A helical minibinder against a Brevibacillus AbiEii toxin

The starting design is a 78-residue minibinder that lays its first and third helices against the helical C-terminal region of its target, the nucleotidyl transferase AbiEii toxin of a type IV toxin-antitoxin system from Brevibacillus.

Target sequence: MEDILDQVARLGKQLHQKDITFALGGSTLLYSLGLETTFRDIDITTDASLDKLSEALTEYPVTVEISGDGIYNTQYRLSVELHGKEIDFMGNFSVKTKTGVCHLPCLPAYEWRGIPVCASEVWAVAYHLIDRIQKADRIYGYLEKNGTNLEVCKRLLQEPLPEEVKIRLLSLIQLYS

Starting design: SRMENYRKYRAMADLLYSEYKDLFDKMTVDQQVRMVGLLKEFLQDDDREAVAQRMYAFGSAINPEFSLEKLREVLARA

Modelled complex:
């Protein structure tokens, strides 16, 4: 019986053949860094258009989900069923904040199990913006100990981030400058 | 320790930002990085007034309402 991550890696190769950039986020990102010991959900972000992603997924059972509800401003969501599991795609992953809509870009930073994983800085900010502070702090702590990509931090600072998030990123930059 | 200094710096950066939100909102990312870097220098430098003057010169070029007197008051709380 094939592992779900092997199936996601194979799907990912097909997406790359169609010039679709994507990356793992959420609990699989945390798991890949050793910051959590389990994961349930497979969350993927992309900045590819809905049309382009849908065309690349014509061979799969795809459901278009409600997006942009609550604090989210994500442009679209698709779920893909692989071997009885749902793989959740978030297109143009975004969060509404008191200071404006913040885009959380798909920025592949490393590969894990053959699957691109998003820059940890993006998901530290994502969790921070949605008030998942414990998860955000796990990633920030990892970056404070192991280093950060200054260009990713600066990219995130282009977004209309709330004060507390902006200061956390500025401080991280200065720790490693 | 390195982490104690980092936490102190973070607390002071948060205070500076909250007191000068309007200034920071007018800054580009590179300008924000530079201002927070000057705050790091302020906390580490023996000649703190010289660094405060550089912070004032930089901030007042962006927002004429940026006051040296108020800046000194904010920095004195560190």
């Amino acid at each position: 019986m094939e592992d779900i991550l092997d199936q996601v890696a194979r799907l990912g190769k097909q997406l790359h053949q169609k010039d679709i950039t994507f990356a793992l986020g959420g609990s699989t990102l945390l798991y890949s860094l050793g910051l959590e010991t389990t994961f349930r959900d497979i969350d993927i972000t992309t900045d590819a258009s809905l049309d382009k992603l849908s065309e690349a997924l014509t061979e799969y059972p795809v459901t278009v989900e409600i997006s942009g509800d609550g604090i989210y401003n994500t442009q679209y969501r698709l779920s893909v069923e692989l071997h009885g599991k749902e793989i959740d795609f978030m297109g143009n992953f975004s969060v509404k904040t008191k200071t404006g809509v913040c885009h959380l870009p798909c920025l592949p930073a490393y590969e894990w199990r053959g699957i691109p994983v998003c820059a940890s800085e993006v998901w530290a900010v994502a969790y921070h913006l949605i008030d998942r502070i414990q998860k955000a702090d796990r990633i920030y702590g990892y970056l404070e100990k192991n280093g950060t990509n200054l260009e990713v931090c600066k990219r995130l600072l282009q977004e209309p981030l709330p004060e507390e998030v902006k200061i956390r990123l500025l401080s991280l930059i200065q720790l490693y400058s | 320790s390195r982490m104690e200094n980092y936490r102190k710096y973070r607390a002071m950066a948060d205070l500076l930002y909250s007191e000068y939100k309007d200034l920071f909102d007018k800054m580009t990312v590179d300008q924000q990085v530079r201002m927070v870097g000057l705050l790091k220098e302020f906390l580490q430098d023996d000649d703190r007034e010289a660094v405060a003057q550089r912070m004032y010169a930089f901030g007042s070029a962006i927002n004429p309402e940026f006051s040296l007197e108020k800046l000194r008051e904010v920095l004195a709380r560190a």

Along binder helix 1, Tyr6 hydrogen-bonds to target Glu144, Arg10 forms a salt bridge with the same glutamate, and Tyr17 lies across target Glu163, Lys166 and Ile167. From helix 3, Val29, Val33 and Val36 meet target Leu157, Ile173 and Leu170, respectively, while binder Asp30 pairs with target Lys154. All structures and binding effects here are model predictions, not experimental findings. Each step mutates the best binder so far, which we call the template.

We begin with Val29Asn, after which predicted binding is worse than the template's. The valine rests against target Leu157 and the side chains of Lys154 and Gln158. The variant cannot be placed reliably, but a polar amide is probably a poor partner for those hydrocarbon surfaces. Valine stays.

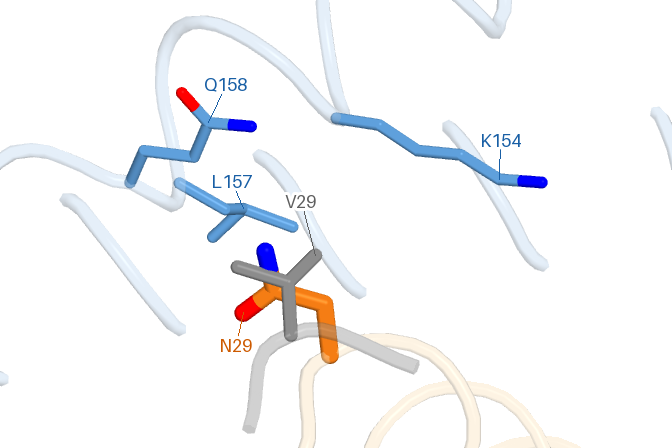
Val29Asn beside target Lys154, Leu157 and Gln158, with the old side chain in gray, the new one in orange and target residues in blue. The close-ups each come from a single predicted structure, whose polar contacts are dashed; the text counts only contacts that most of the models share.

Given Asp25Tyr and Val33Ile, the binder is predicted to bind worse, so neither is kept. Binder Asp25, on helix 2, has no stable contact with the target, whereas Val33 sits against target Ile173 and makes a backbone hydrogen bond to Gln174. That makes position 33 the likelier cause, though the mutations come together and the resulting pose is uncertain.

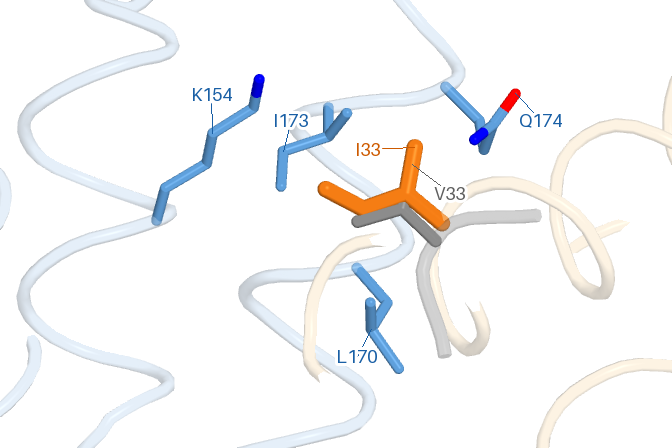
Val33Ile with target Lys154, Leu170, Ile173 and Gln174.

After Val29Arg, the binder is expected to lose affinity relative to the template, which stands. There is no dependable pose, but arginine would bring length and positive charge close to target Lys154. Together with the asparagine result, this suggests that the site favors a nonpolar side chain.

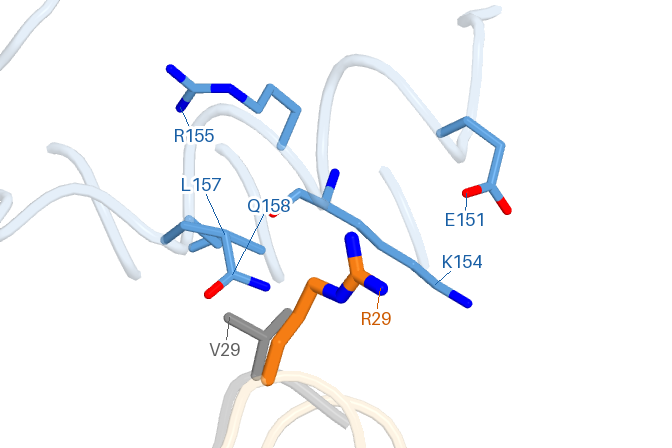
Val29Arg laid onto the template's pose, near target Lys154, Arg155, Leu157 and Gln158.

Next come Tyr6Thr, Arg10Ser and Val33Trp: predicted binding is down, and all are dropped. The short replacements are unlikely to reach target Glu144 as the tyrosine and arginine do, and tryptophan may crowd target Ile173. The complex is poorly defined, and we cannot apportion the loss.

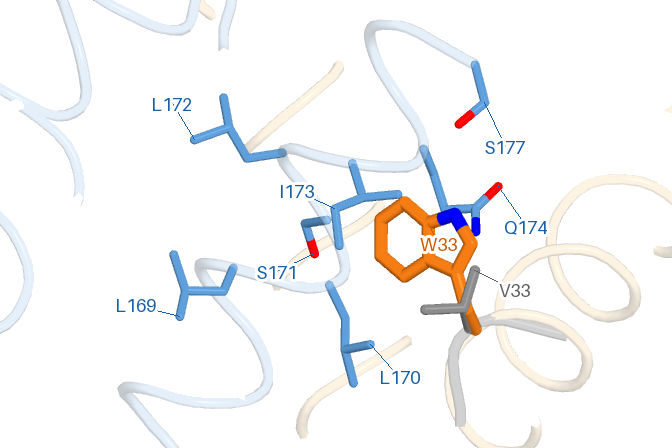
Val33Trp superimposed on the template's pose, among target Leu170, Ile173, Gln174 and Ser177.

With Arg2Gln, Tyr6Leu and Ala13Ser, modelled binding is weaker than the template's. Binder Arg2 and Ala13 only graze the target, while Tyr6 lies against target Glu144, Ser171 and Leu175. Leucine cannot supply the tyrosine's hydrogen bond, a plausible cost, although it is not tested alone and no clear pose emerges. The template is unchanged.

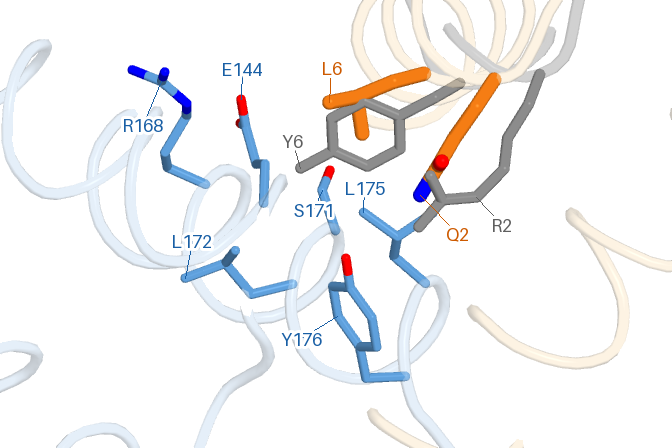
Tyr6Leu and Arg2Gln with target Glu144, Ser171, Leu175 and Tyr176.

If the binder takes Val29Ala and Val33Ile, it is predicted to bind less well, so both valines remain. Alanine offers less surface to target Leu157, and isoleucine adds bulk beside target Ile173. Either could unsettle helix 3, but the variant's placement is too uncertain to tell.

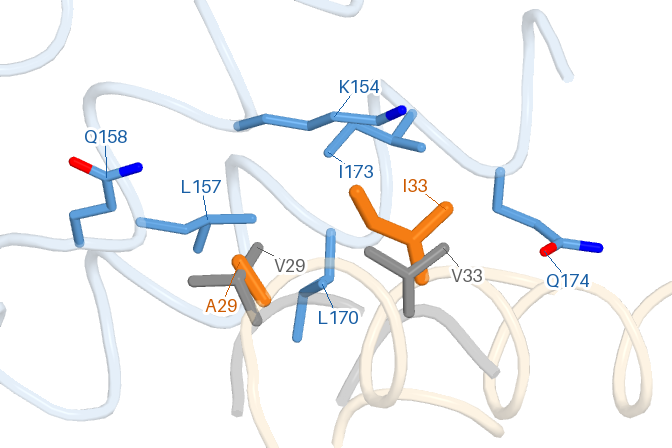
Val29Ala and Val33Ile with target Lys154, Leu157, Gln158 and Ile173.

Met3Asn brings a computed loss in affinity and is set aside. The methionine only brushes target Glu144, and the variant has no trustworthy pose, so the contacts do not explain this result. Asparagine's low helix propensity is one possibility.

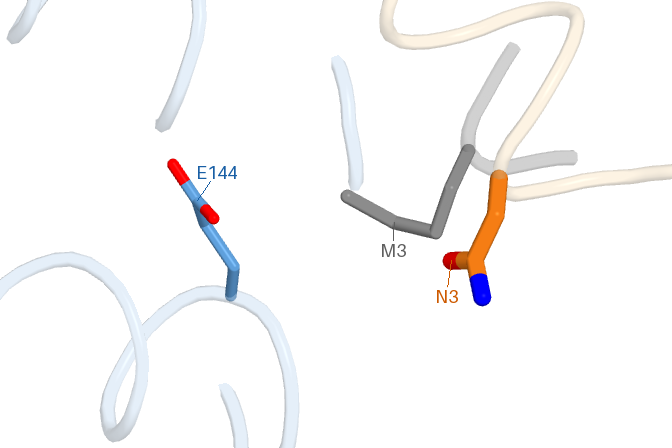
Met3Asn near target Glu144.

For Arg2Met, Ser18Thr and Asp25Val, predicted binding is down against the template, which we keep. Binder Arg2 skims target Leu175 and Tyr176, Ser18 skims target Glu163, and Asp25 has no regular partner. Such light contacts, with no settled pose for the variant, leave the loss unexplained.

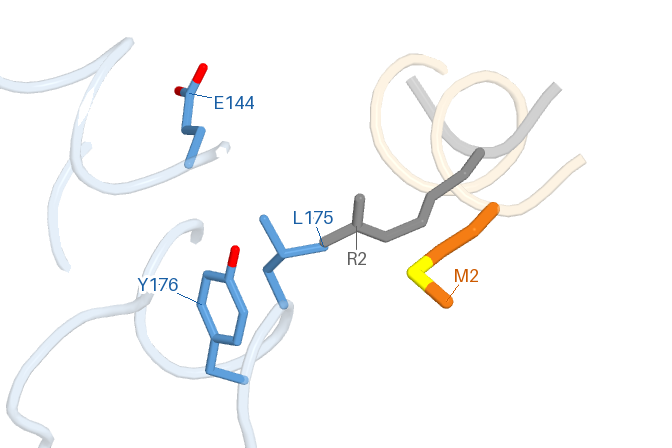
Arg2Met with target Glu144, Leu175 and Tyr176.

Binding after Val33Lys is predicted to be poorer than the template's, and valine is retained. The variant does not dock convincingly. Presumably a long, charged side chain is ill suited to replace a compact one against target Ile173, particularly with target Lys154 nearby.

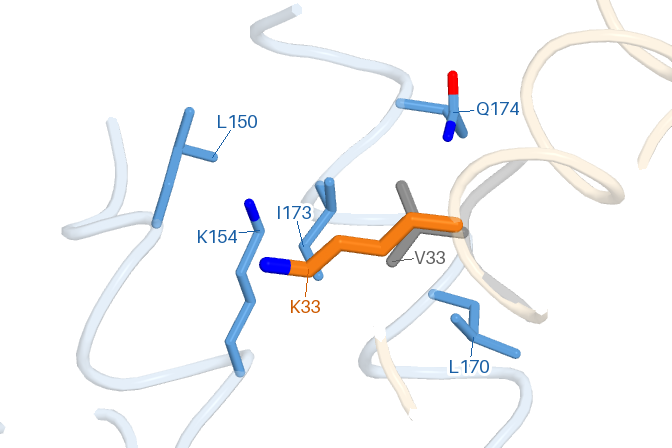
Val33Lys laid onto the template's pose, near target Lys154, Leu170, Ile173 and Gln174.

Given Glu19Ala and Val36Tyr, the binder is expected to bind better, and this variant becomes the template. Binder position 19 has no lasting target contact before or after, and Tyr36 meets target Leu170 and Gln174 just as valine does. Elsewhere, binder Arg10 leaves target Ser171, and binder Asp14 is no longer close to the like-charged target Glu163. Reduced repulsion or the larger ring might help, but the step does not separate the mutations.

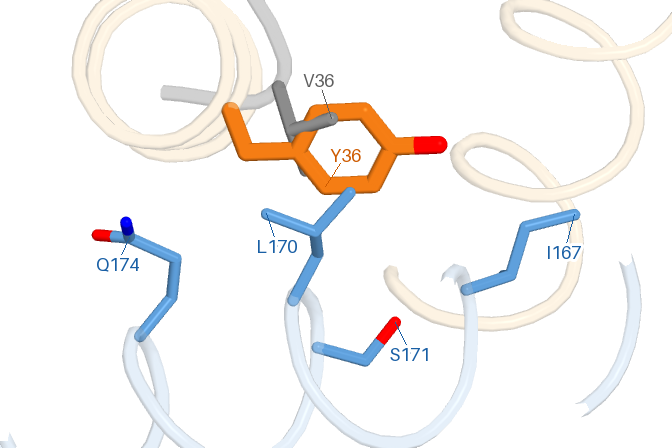
Val36Tyr with target Ile167, Leu170, Ser171 and Gln174.

After Asp14Ala, the binder shows a predicted gain in affinity, and the mutation is carried forward. Both side chains make only glancing contact with target Ile167, so no new interaction accounts for it. Alanine favors a helix, and it may also help to remove a carboxylate beside a hydrophobic residue, not far from target Glu163.

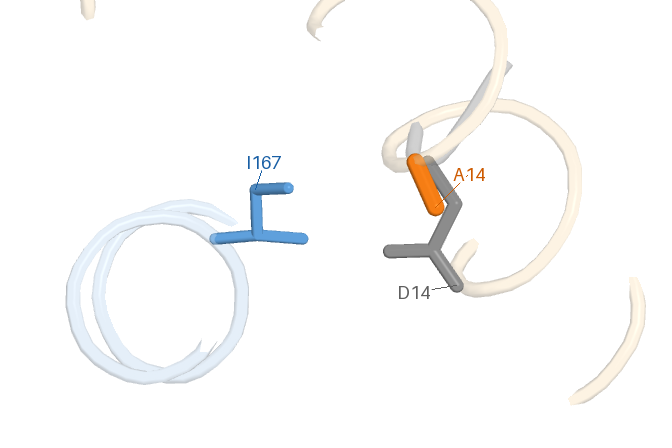
Asp14Ala beside target Ile167.

Now Tyr9Arg and Gln32Asp: computed binding is far down, and the template stands. Binder Tyr9 lies against target Ser171 and Gln174, and binder Gln32 against target Leu170. Both neutral side chains become charged, which may be costly at these packed positions, but there is no reliable pose in which to check.

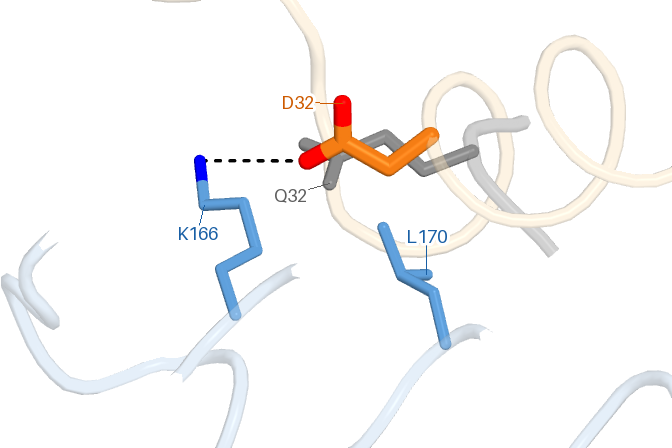
Gln32Asp with target Lys166 and Leu170.

With Tyr9Gln, Val33Trp and Lys40Leu, predicted binding is much worse than the template's, and none is kept. All three original residues engage target Gln174, with Lys40 hydrogen-bonding to the target backbone there and at Ser177. A leucine side chain cannot do that, glutamine lacks the ring, and tryptophan may be too large. The pose is unresolved, and any of these could contribute.

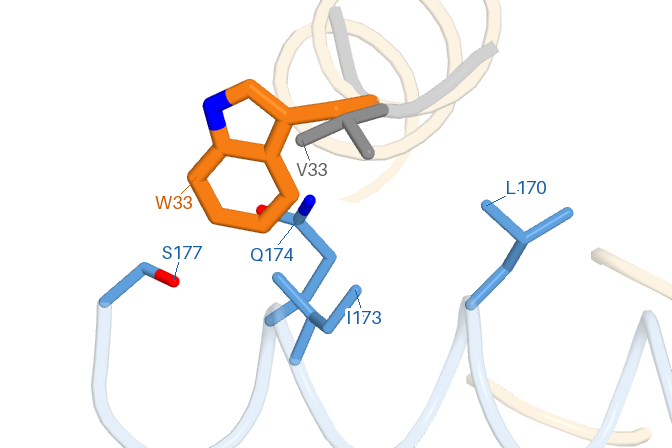
Val33Trp overlaid on the template's pose, with target Leu170, Ile173, Gln174 and Ser177.

If the binder receives Tyr6Glu, Ala13Leu and Tyr36Val, it is predicted to bind better, giving us a new template. Where Ala13 hardly reaches the target, Leu13 nestles against target Ile167, Leu170 and Ser171. Val36 keeps the contacts with target Leu170 and Gln174 and adds a backbone hydrogen bond to the latter. Glu6 still touches target Leu175, but trades the hydrogen bond to target Glu144 for a like-charge approach.

The neighbors adjust too. Binder Arg10 regains its salt bridge to target Glu144 and its contact with Ser171, and binder Tyr17 reaches target Leu170. Meanwhile binder Tyr9 leaves target Ser171, binder Gln32 leaves target Leu170, and binder Val33 loses its backbone hydrogen bond. Hydrophobic burial by Leu13 is an attractive explanation for the net gain, though it is not isolated.

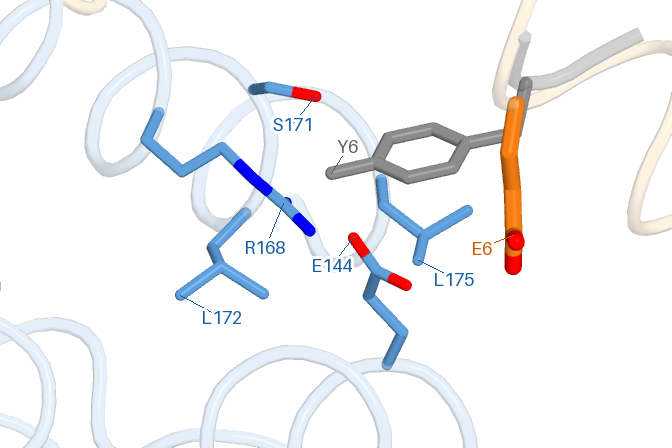
Tyr6Glu with target Glu144, Arg168, Ser171 and Leu175.

Val33Ile on its own brings a large predicted loss in affinity and is discarded. Isoleucine keeps the valine's contacts with target Lys154 and Ile173 and even adds a backbone hydrogen bond to Gln174. On helix 1, Tyr9 recovers target Ser171, but Leu13 comes away from target Leu170 and Ser171, and Arg2 loses a hydrogen bond to target Tyr176. One extra carbon seems enough to shift how the binder sits.

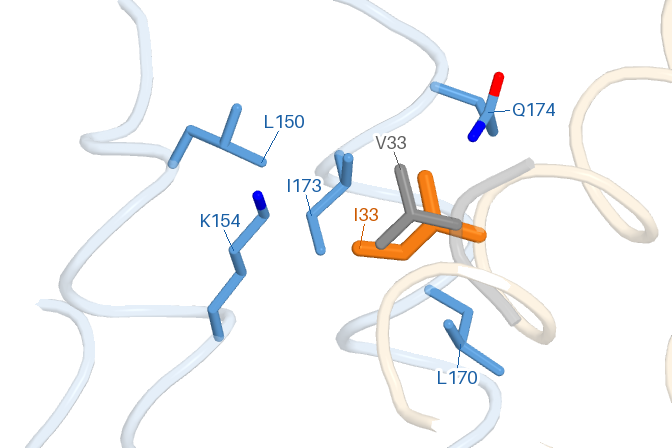
Val33Ile among target Leu150, Lys154, Leu170, Ile173 and Gln174.

For Tyr17Lys, modelled binding falls sharply, so tyrosine stays. Its ring spans target Glu163, Lys166, Ile167 and Leu170. Lysine might in principle pair with the glutamate, but no well-defined complex results, and a flexible chain probably cannot replace that broad surface.

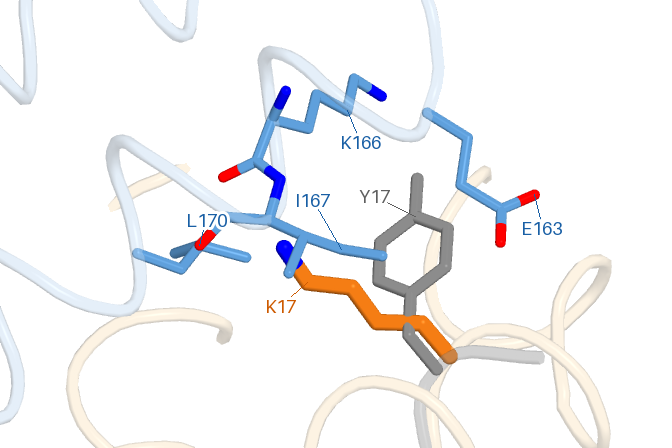
Tyr17Lys laid onto the template's pose, with target Glu163, Lys166, Ile167 and Leu170.

Binding after Tyr17Trp is predicted to be far worse than that of the template, which is retained. Tryptophan meets the same target residues, binder Lys21 gains a salt bridge to target Glu163, and binder Gln32 returns to target Leu170. However, binder Leu13 loses target Ser171, and binder Lys40 loses a hydrogen bond to the backbone of target Leu175. The contacts hardly explain so large a drop, though the site may need tyrosine's particular shape.

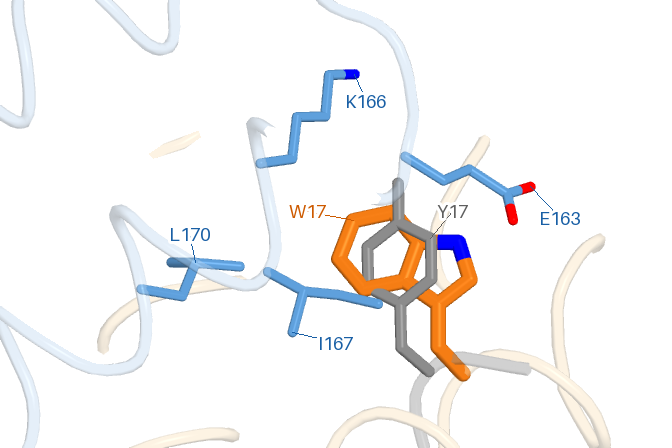
Tyr17Trp against target Glu163, Lys166, Ile167 and Leu170.

Given Glu6Tyr and Tyr20His, the binder is expected to bind better, and both mutations are kept. The restored Tyr6 removes the like charge beside target Glu144, hydrogen-bonds to Glu144 and Ser171, and rests against both and Leu175. Binder position 20, in a loop, has no consistent target contact either way, and binder Lys40 gives up its bond to the backbone of target Leu175. Tyr6 is the likelier contributor, although it does not come alone.

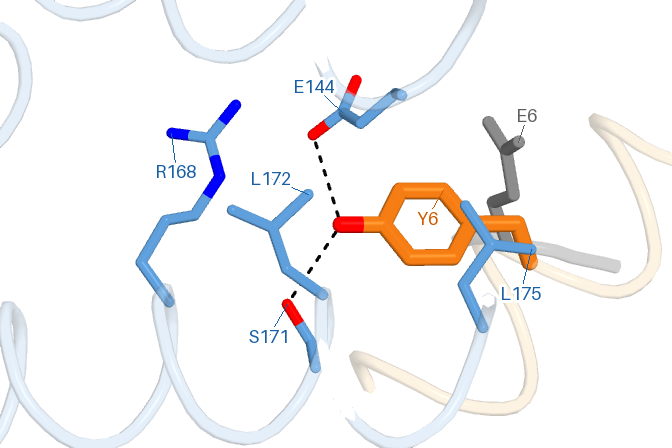
Glu6Tyr with target Glu144, Arg168, Ser171 and Leu175.

This variant is the best of the run, with a confidently modelled interface and far better predicted binding than the starting design. Its net mutations are Ala13Leu, Asp14Ala, Glu19Ala and Tyr20His.

Final design: SRMENYRKYRAMLALLYSAHKDLFDKMTVDQQVRMVGLLKEFLQDDDREAVAQRMYAFGSAINPEFSLEKLREVLARA

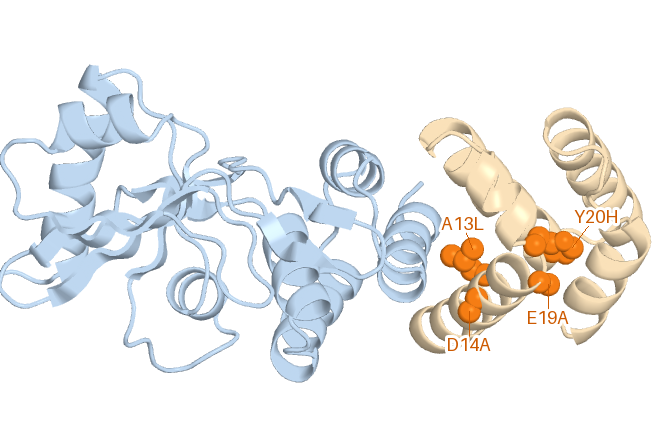
The whole final complex, with the target in pale blue, the binder in pale orange and side chains that differ from the start as orange spheres.

For this target, the predictions favor closely fitted nonpolar packing over Leu157, Ile167, Leu170 and Ile173, bordered by polar contacts. On binder helix 1, the best arrangement has Leu13 and a small, uncharged Ala14 over target Ile167, with Tyr17 alongside, while Tyr6 and Arg10 offer a hydroxyl and a positive charge to target Glu144. At the edges, binder Arg2 and Ser18 hydrogen-bond to target Tyr176 and Glu163. On helix 3, valine is favored at 29 and 33, whereas 36 appears to accept valine or tyrosine. Binder Asp30 pairs with target Lys154 and binder Lys40 holds the target's C-terminal backbone, though neither is tested alone.

The predictions argue against polar or charged residues at binder position 29, anything larger than valine at 33, aspartate at 14, asparagine at 3, and lysine or tryptophan at 17. Added bulk seems welcome where a small residue falls short of the target, as at 13, but where the fit is already close, even a conservative enlargement can carry a large predicted cost.